# Side-chain changes in a minibinder against a CBS domain-containing protein

The target was a CBS domain-containing protein from Candidatus Desantisbacteria.

Target sequence: MNNDNPILVSDVMDREVIFISPGTTLQELLKKFRGFHTFPVVPVVNKEGIMIGTISFRGLIEIFQTKGTSLIKGVPFLEKEEVDIFNLDIDEDAGVLFIAQDIMDAKFLHLDEDMPLEKAYTTMKINSVDRLPVTDKEGRLTGIIGVFDILLAIFEKKGLIK

Starting binder sequence: MTEEELNQIERELKQHYQGLLVAAAKEIKRELKKKNGDGSVDEEEFLRLLEEARQPLYAIYMRAVQYEEEEYERERARERGR

Computed backbone of the complex, before any changes:
Amino acid sequence: MNNDNPILVSDVMDREVIFISPGTTLQELLKKFRGFHTFPVVPVVNKEGIMIGTISFRGLIEIFQTKGTSLIKGVPFLEKEEVDIFNLDIDEDAGVLFIAQDIMDAKFLHLDEDMPLEKAYTTMKINSVDRLPVTDKEGRLTGIIGVFDILLAIFEKKGLIK
Amino acid sequence: MTEEELNQIERELKQHYQGLLVAAAKEIKRELKKKNGDGSVDEEEFLRLLEEARQPLYAIYMRAVQYEEEEYERERARERGR
């Protein structure tokens, strides 16, 4: 990497990003990620290629969580609700009833393709996230970048790896 | 209102919307079972009726989210002006 041009998110990001459409059913979504061993934050993309939301593991299981008040409400260090996946209330037709549009968070963090890499790292650090989707100026999904991708780019710049 | 309080409100609105979808699905299935003398449910008809129910419910949900976000921004604008 040279000092004439800053390293951009687009220089480091992974352009092979898995995403789904707003009409993707819950069943289709679960089948798509079978065998991944984790559930990433999944971009939801419309017909124009515009990113319109994300689905997270927490959002996925909240559909079936018993509706009620927070069980640990009012205890600051325990404000994050612990999810009991062994007591989910799973509706009979949930797999075809819910679509990505029903599950997704329409308010999501993302990075610009042309953002300097250092600013991208700072954004991830401030928001306590390890990976973020990347969009162009029109909001089209173009990639995904993680803190590890940034670290590897630094190691290459410093000559630690080729 | 804080950004965290707004986020919590939006999660609650989403969960409420999801509950209404479940209720609609159960009602649609009950009606279709009555319509078919053997108690069966035509999956294509179920999904079609569900989509018809989803549209107005989703519109109401999104309008509620938009309202809360606009109120949050108006409050922040007044604070910046002062």

All structures and binding effects described here were predicted by computation, and none was measured.

## The target surface from Leu97 to Asp105

The first trial, L50V in the binder's second helix, outperformed the starting sequence in silico and became the working design. Valine kept leucine's contact with target Leu97, while binder Leu21 left target Asp102 and settled against Leu97 too. The shorter side chain may have made room for its neighbor to find a better nonpolar partner.

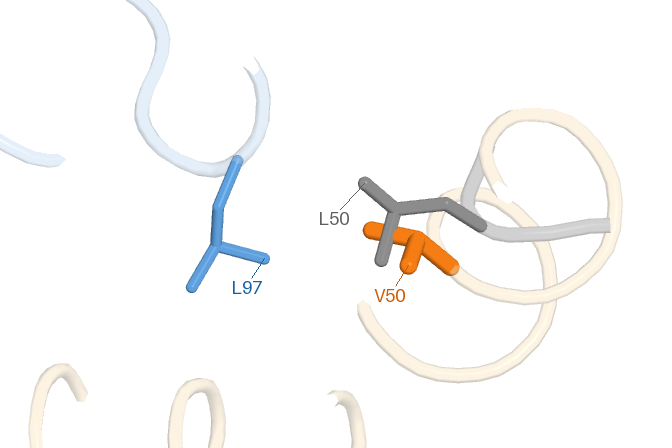
L50V beside target Leu97, with the old side chain in gray, the new one in orange and the target in blue. Dashes in these pictures mark polar contacts in a single prediction; the text follows the consensus of the predictions, so the two can differ.

L21A, in the first helix, underperformed the working design by a wide margin and was dropped. Leucine had rested on target Leu97 and Phe98, whereas alanine only grazed Asp102. The binder shifted, trading several contacts for others. A methyl group was probably too small to cover this hydrophobic patch.

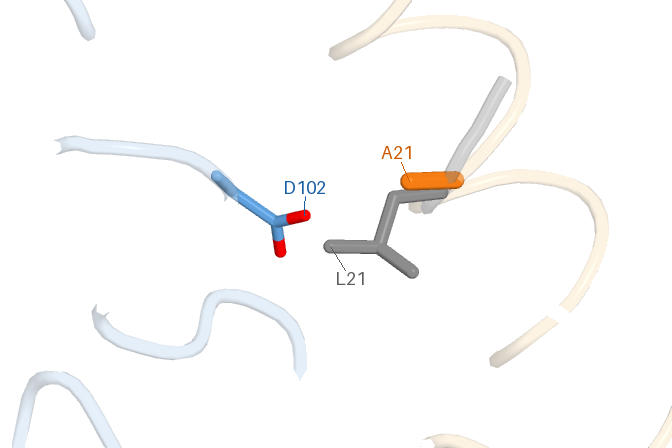
L21A near target Asp102, with the old binder laid onto the new pose.

Y58F performed on a par with the working design and was not kept. Both rings lay against target Gln101, suggesting that the tyrosine hydroxyl added little.

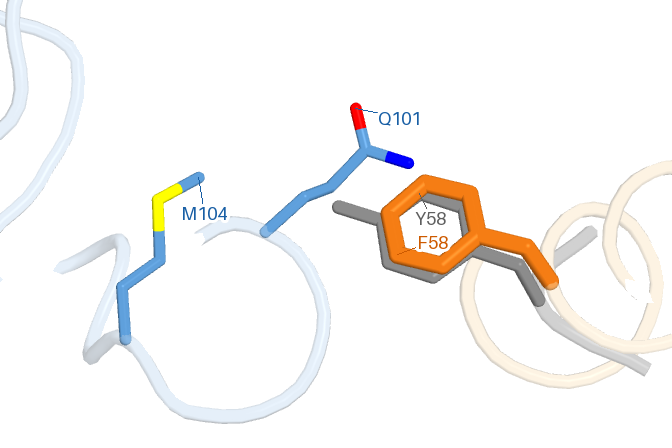
Y58F with target Gln101 and Met104.

With K14Y, the binder underperformed badly in silico, so lysine stayed. It had hydrogen-bonded to the backbone of target Ile103 and Met104 and formed a salt bridge with Asp105. Tyrosine bonded to the backbone from Gln101 to Met104 and leaned on Asp102 and Ile103, but the salt bridge vanished, as did binder Gln15's bond to target Glu62. Broader contact apparently could not replace a well-placed positive charge.

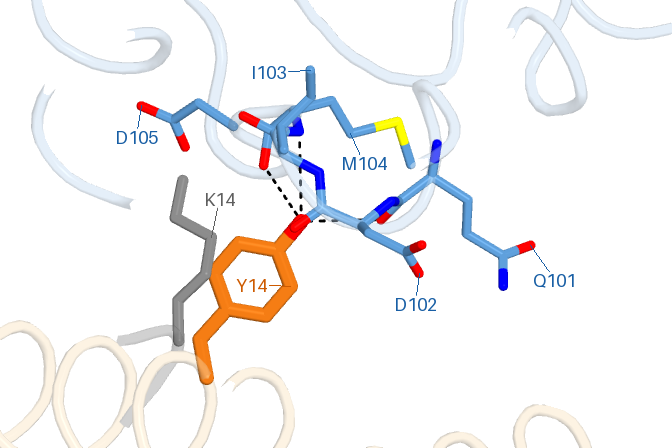
K14Y with target residues Gln101 through Asp105.

## Around Lys107, Asp93 and Asp102

N7L made no appreciable difference in silico and was set aside. Asparagine's hydrogen bond to target Lys107 gave way to a faint leucine contact, while binder Glu69 moved against that lysine. The hydrogen bond seemed dispensable.

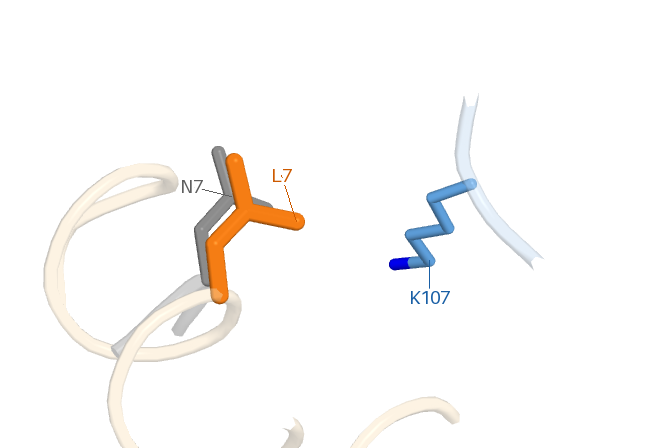
N7L beside target Lys107.

The pair Q15K/K29R also matched the working design and was not adopted. Binder Gln15 had bonded to the backbone of target Glu62, but lysine merely brushed Glu62 and Gln65. At position 29, lysine had paired with target Glu92 and Asp93, and arginine held only Asp93. Retaining a positive charge there may have been enough.

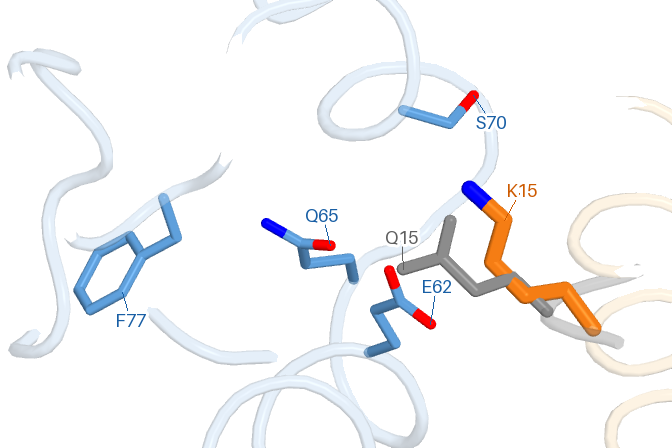
Q15K with target Glu62, Gln65, Ser70 and Phe77.

R54L underperformed severely and was discarded. In the binder's second helix, Arg54 had hydrogen-bonded to the backbone of target Leu97, lain against Ile99 and formed a salt bridge with Asp102. With leucine, no reliable binding arrangement was predicted. Arginine combines a long nonpolar stem with a charged, hydrogen-bonding tip, and leucine could presumably mimic only the stem.

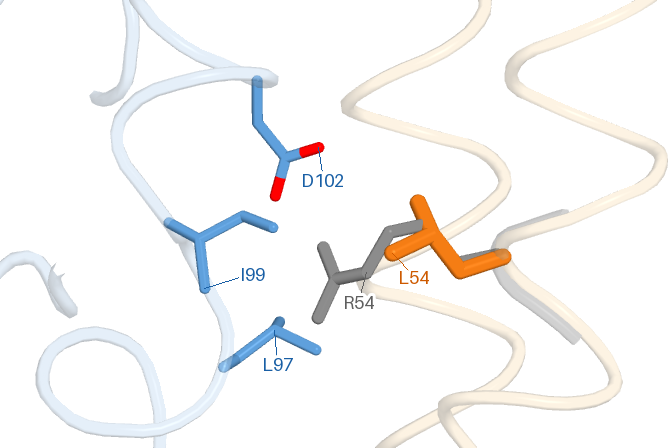
R54L with target Leu97, Ile99 and Asp102, the variant laid onto the earlier design's pose.

E69Q left performance essentially unchanged and was not retained. Binder Glu69 had formed a salt bridge with target Lys107, which neutral glutamine hardly reached. Ion pairs at an interface's edge compete with water, which may explain why this one mattered little.

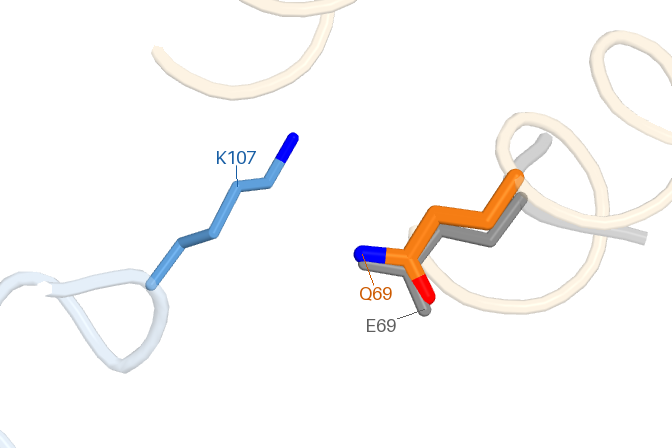
E69Q beside target Lys107.

The next trial, L13F/L47F, underperformed in silico, and both leucines stayed. Binder position 13 had no consistent target contact with either side chain, and Phe47 touched target Val96 just as leucine had. Binder Lys29 lost its packing against target Asp93. The rings may have disturbed the binder's own packing, but the contacts neither explained the decline well nor singled out a substitution.

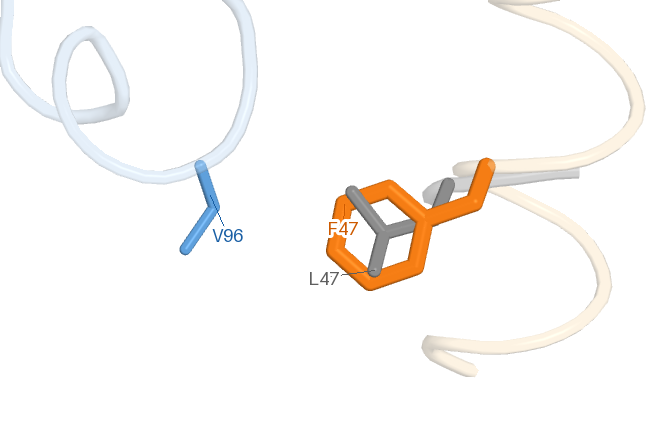
L47F beside target Val96.

L6H came out level with the working design and went no further. Leucine had scarcely touched target Lys107, and histidine hydrogen-bonded to it. As with removing the bond at position 7, adding one here had little predicted effect.

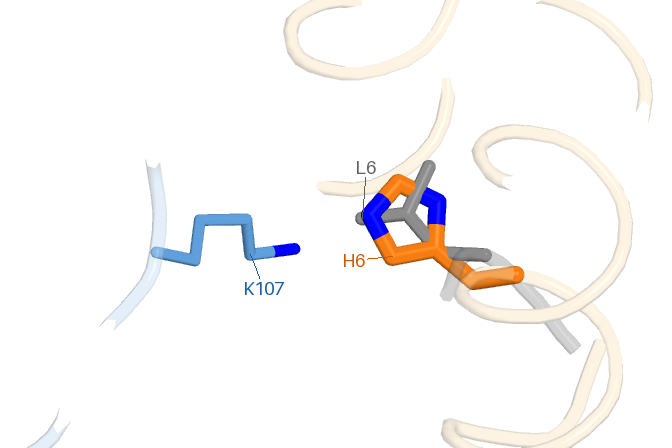
L6H beside target Lys107.

Y17D fell far short of the working design and was rejected. Tyr17, in the binder's first helix, had both rested on target Asp102 and hydrogen-bonded to it. The aspartate variant could not be placed on the target with confidence. Losing the ring and its hydroxyl while bringing a negative charge near Asp102 were all plausible causes.

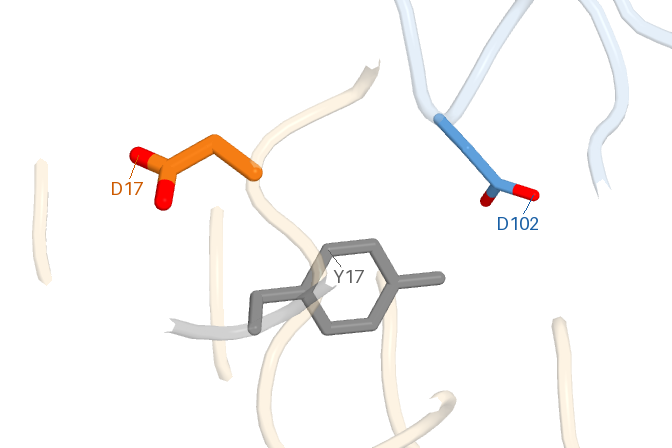
Y17D with target Asp102, the variant laid onto the earlier design's pose.

## The margins of the interface

Q15E/G19A underperformed in silico and was not carried forward. Glutamate gave up Gln15's bond to the backbone of target Glu62 and only skimmed target Lys67, as did alanine, where glycine had made no stable contact. Binder Gln18 also left target Ile63. A negative charge near Glu62 may have been unfavorable, although the substitutions were not tested separately.

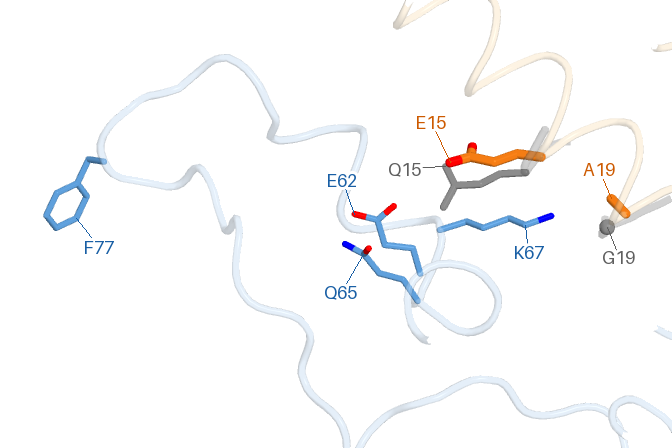
Q15E/G19A with target Glu62, Gln65, Lys67 and Phe77.

E69D neither outperformed nor underperformed, so glutamate remained. The shorter acid preserved the salt bridge with target Lys107, while binder Asn7 lost its bond to that residue. Together with E69Q, this suggested that position 69 was tolerant of changes in both length and charge.

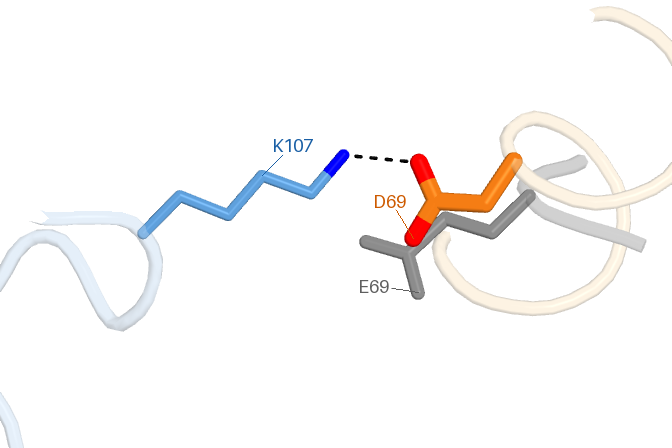
E69D beside target Lys107.

K29L underperformed the working design and was dropped. Lysine's salt bridges with target Glu92 and Asp93 disappeared, and leucine found no lasting partner. The binder shifted, and its Lys26 lost target Asp91, its Gln18 lost Ile63 and its Lys14 lost the Met104 backbone. A positive charge on this acidic loop probably helped hold the helix in place.

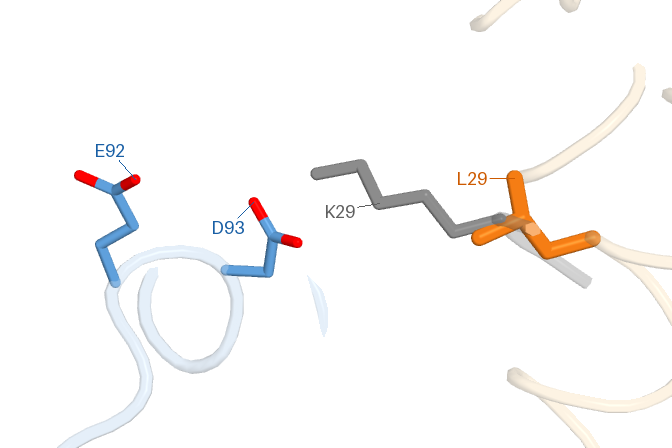
K29L with target Glu92 and Asp93.

For E12Q, the outcome in silico was a tie, and the working design stood. Binder Glu12 had lain against target Leu71, while glutamine made no persistent contact. That peripheral contact apparently contributed little.

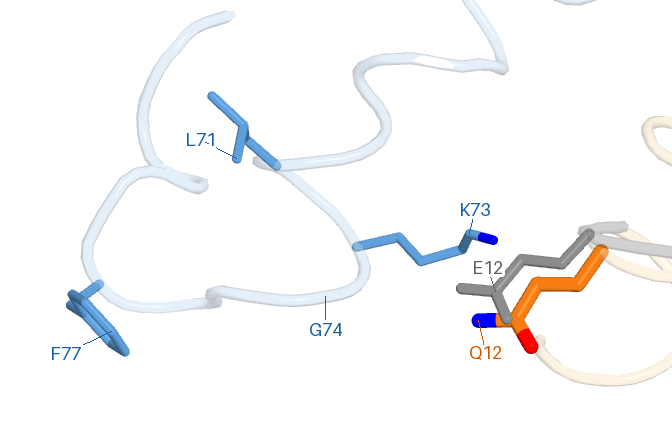
E12Q with target Leu71, Lys73, Gly74 and Phe77.

Q15L/V22Y underperformed in silico and was left behind. Leu15 rested on target Glu62 instead of bonding to its backbone. Val22 had touched target Asp91 and Phe98, whereas tyrosine hydrogen-bonded to Asp91 and packed against it and Leu97. Binder Arg11 gained a salt bridge with Glu62, but binder Lys14, Gln18 and Lys26 lost the same contacts as with K29L. The larger ring may have displaced its neighbors, though neither substitution could be blamed alone.

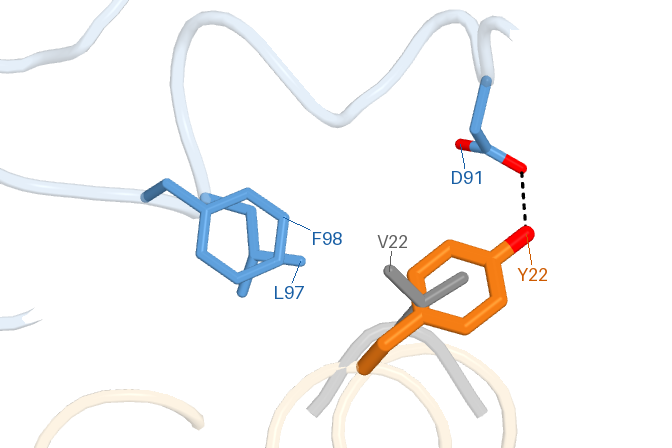
V22Y with target Asp91, Leu97 and Phe98.

K29R on its own performed much like the working design and was not kept. Arginine again held target Asp93 without Glu92, and binder Gln15 gained contact with target Lys67. Set beside K29L, this suggested that the charge mattered more than which basic residue supplied it.

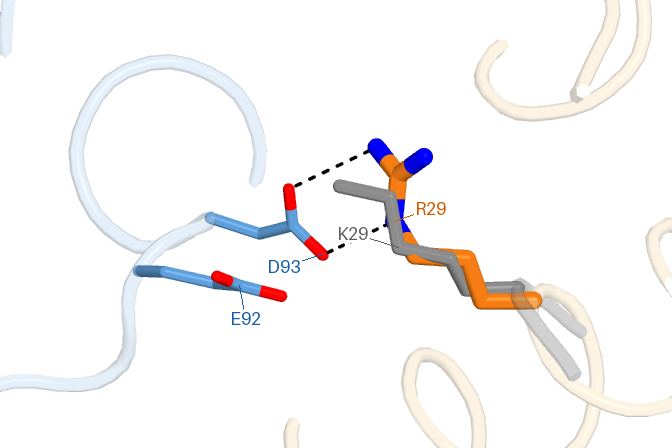
K29R with target Glu92 and Asp93.

E10W/Q66D outperformed in silico and became the working design. In the first helix, Trp10 traded glutamate's salt bridge with target Lys107 for packing against it. In the second, Asp66 took up a salt bridge with that lysine, where glutamine had made no regular contact. Binder Met62, Val65 and Arg54 gained packing on target Ala106, Lys107 and Asp102, respectively, while binder Asn7 lost its bond to Lys107 and Lys14 its bond to Met104. A ring against the lysine and an acid at its tip may have complemented each other, but neither was tested alone.

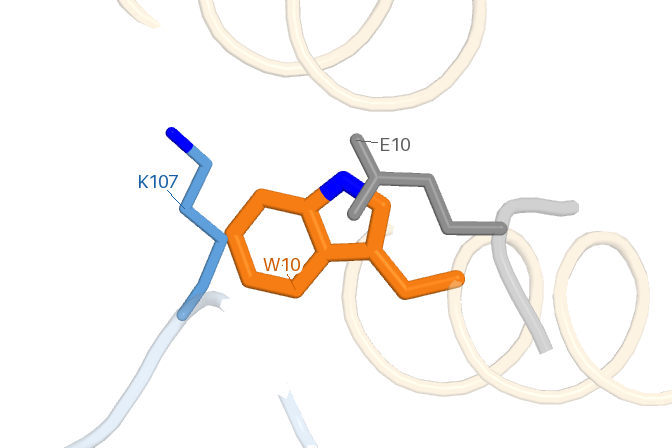
E10W beside target Lys107.

## The interface as a whole

The best design overall carried E10W/L50V/Q66D. It outperformed the starting binder in silico, and its interface was predicted with confidence.

Final binder sequence: MTEEELNQIWRELKQHYQGLLVAAAKEIKRELKKKNGDGSVDEEEFLRLVEEARQPLYAIYMRAVDYEEEEYERERARERGR

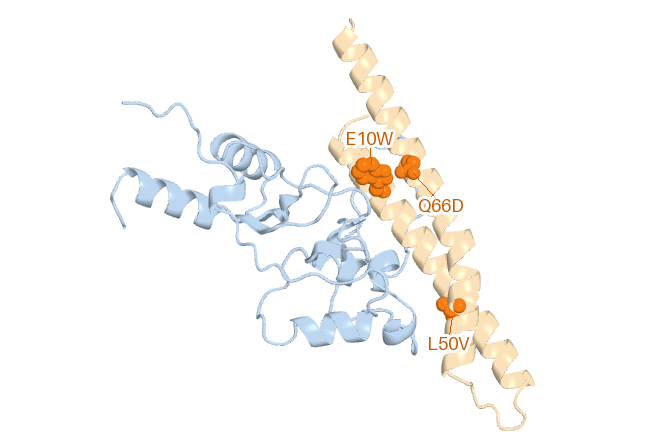
The final complex, with the target in pale blue, the binder in pale orange and the side chains that differ from the start as orange spheres.

The predictions favored a binder that covered target Leu97 and Phe98 with well-fitted nonpolar side chains, namely leucine at position 21 and the smaller valine at 50. They depended heavily on binder Tyr17 and Arg54, which met target Asp102 with both packing and polar bonds. They also favored positive charges facing the target's acidic loops: Lys14 toward Asp105, and lysine or arginine at 29 toward Asp93. Around target Lys107, Trp10 and Asp66 were favored as a pair, while the substitutions tried at binder positions 6, 7, 12, 58 and 69 mattered little.

The changes most strongly disfavored were shrinking Leu21 to alanine, putting an acid at 17 and removing the charge at 14 or 54. Leucine at 29 was also disfavored, as were the pairs L13F/L47F, Q15E/G19A and Q15L/V22Y. Added bulk or an extra hydrogen bond did not by itself ensure better predicted binding.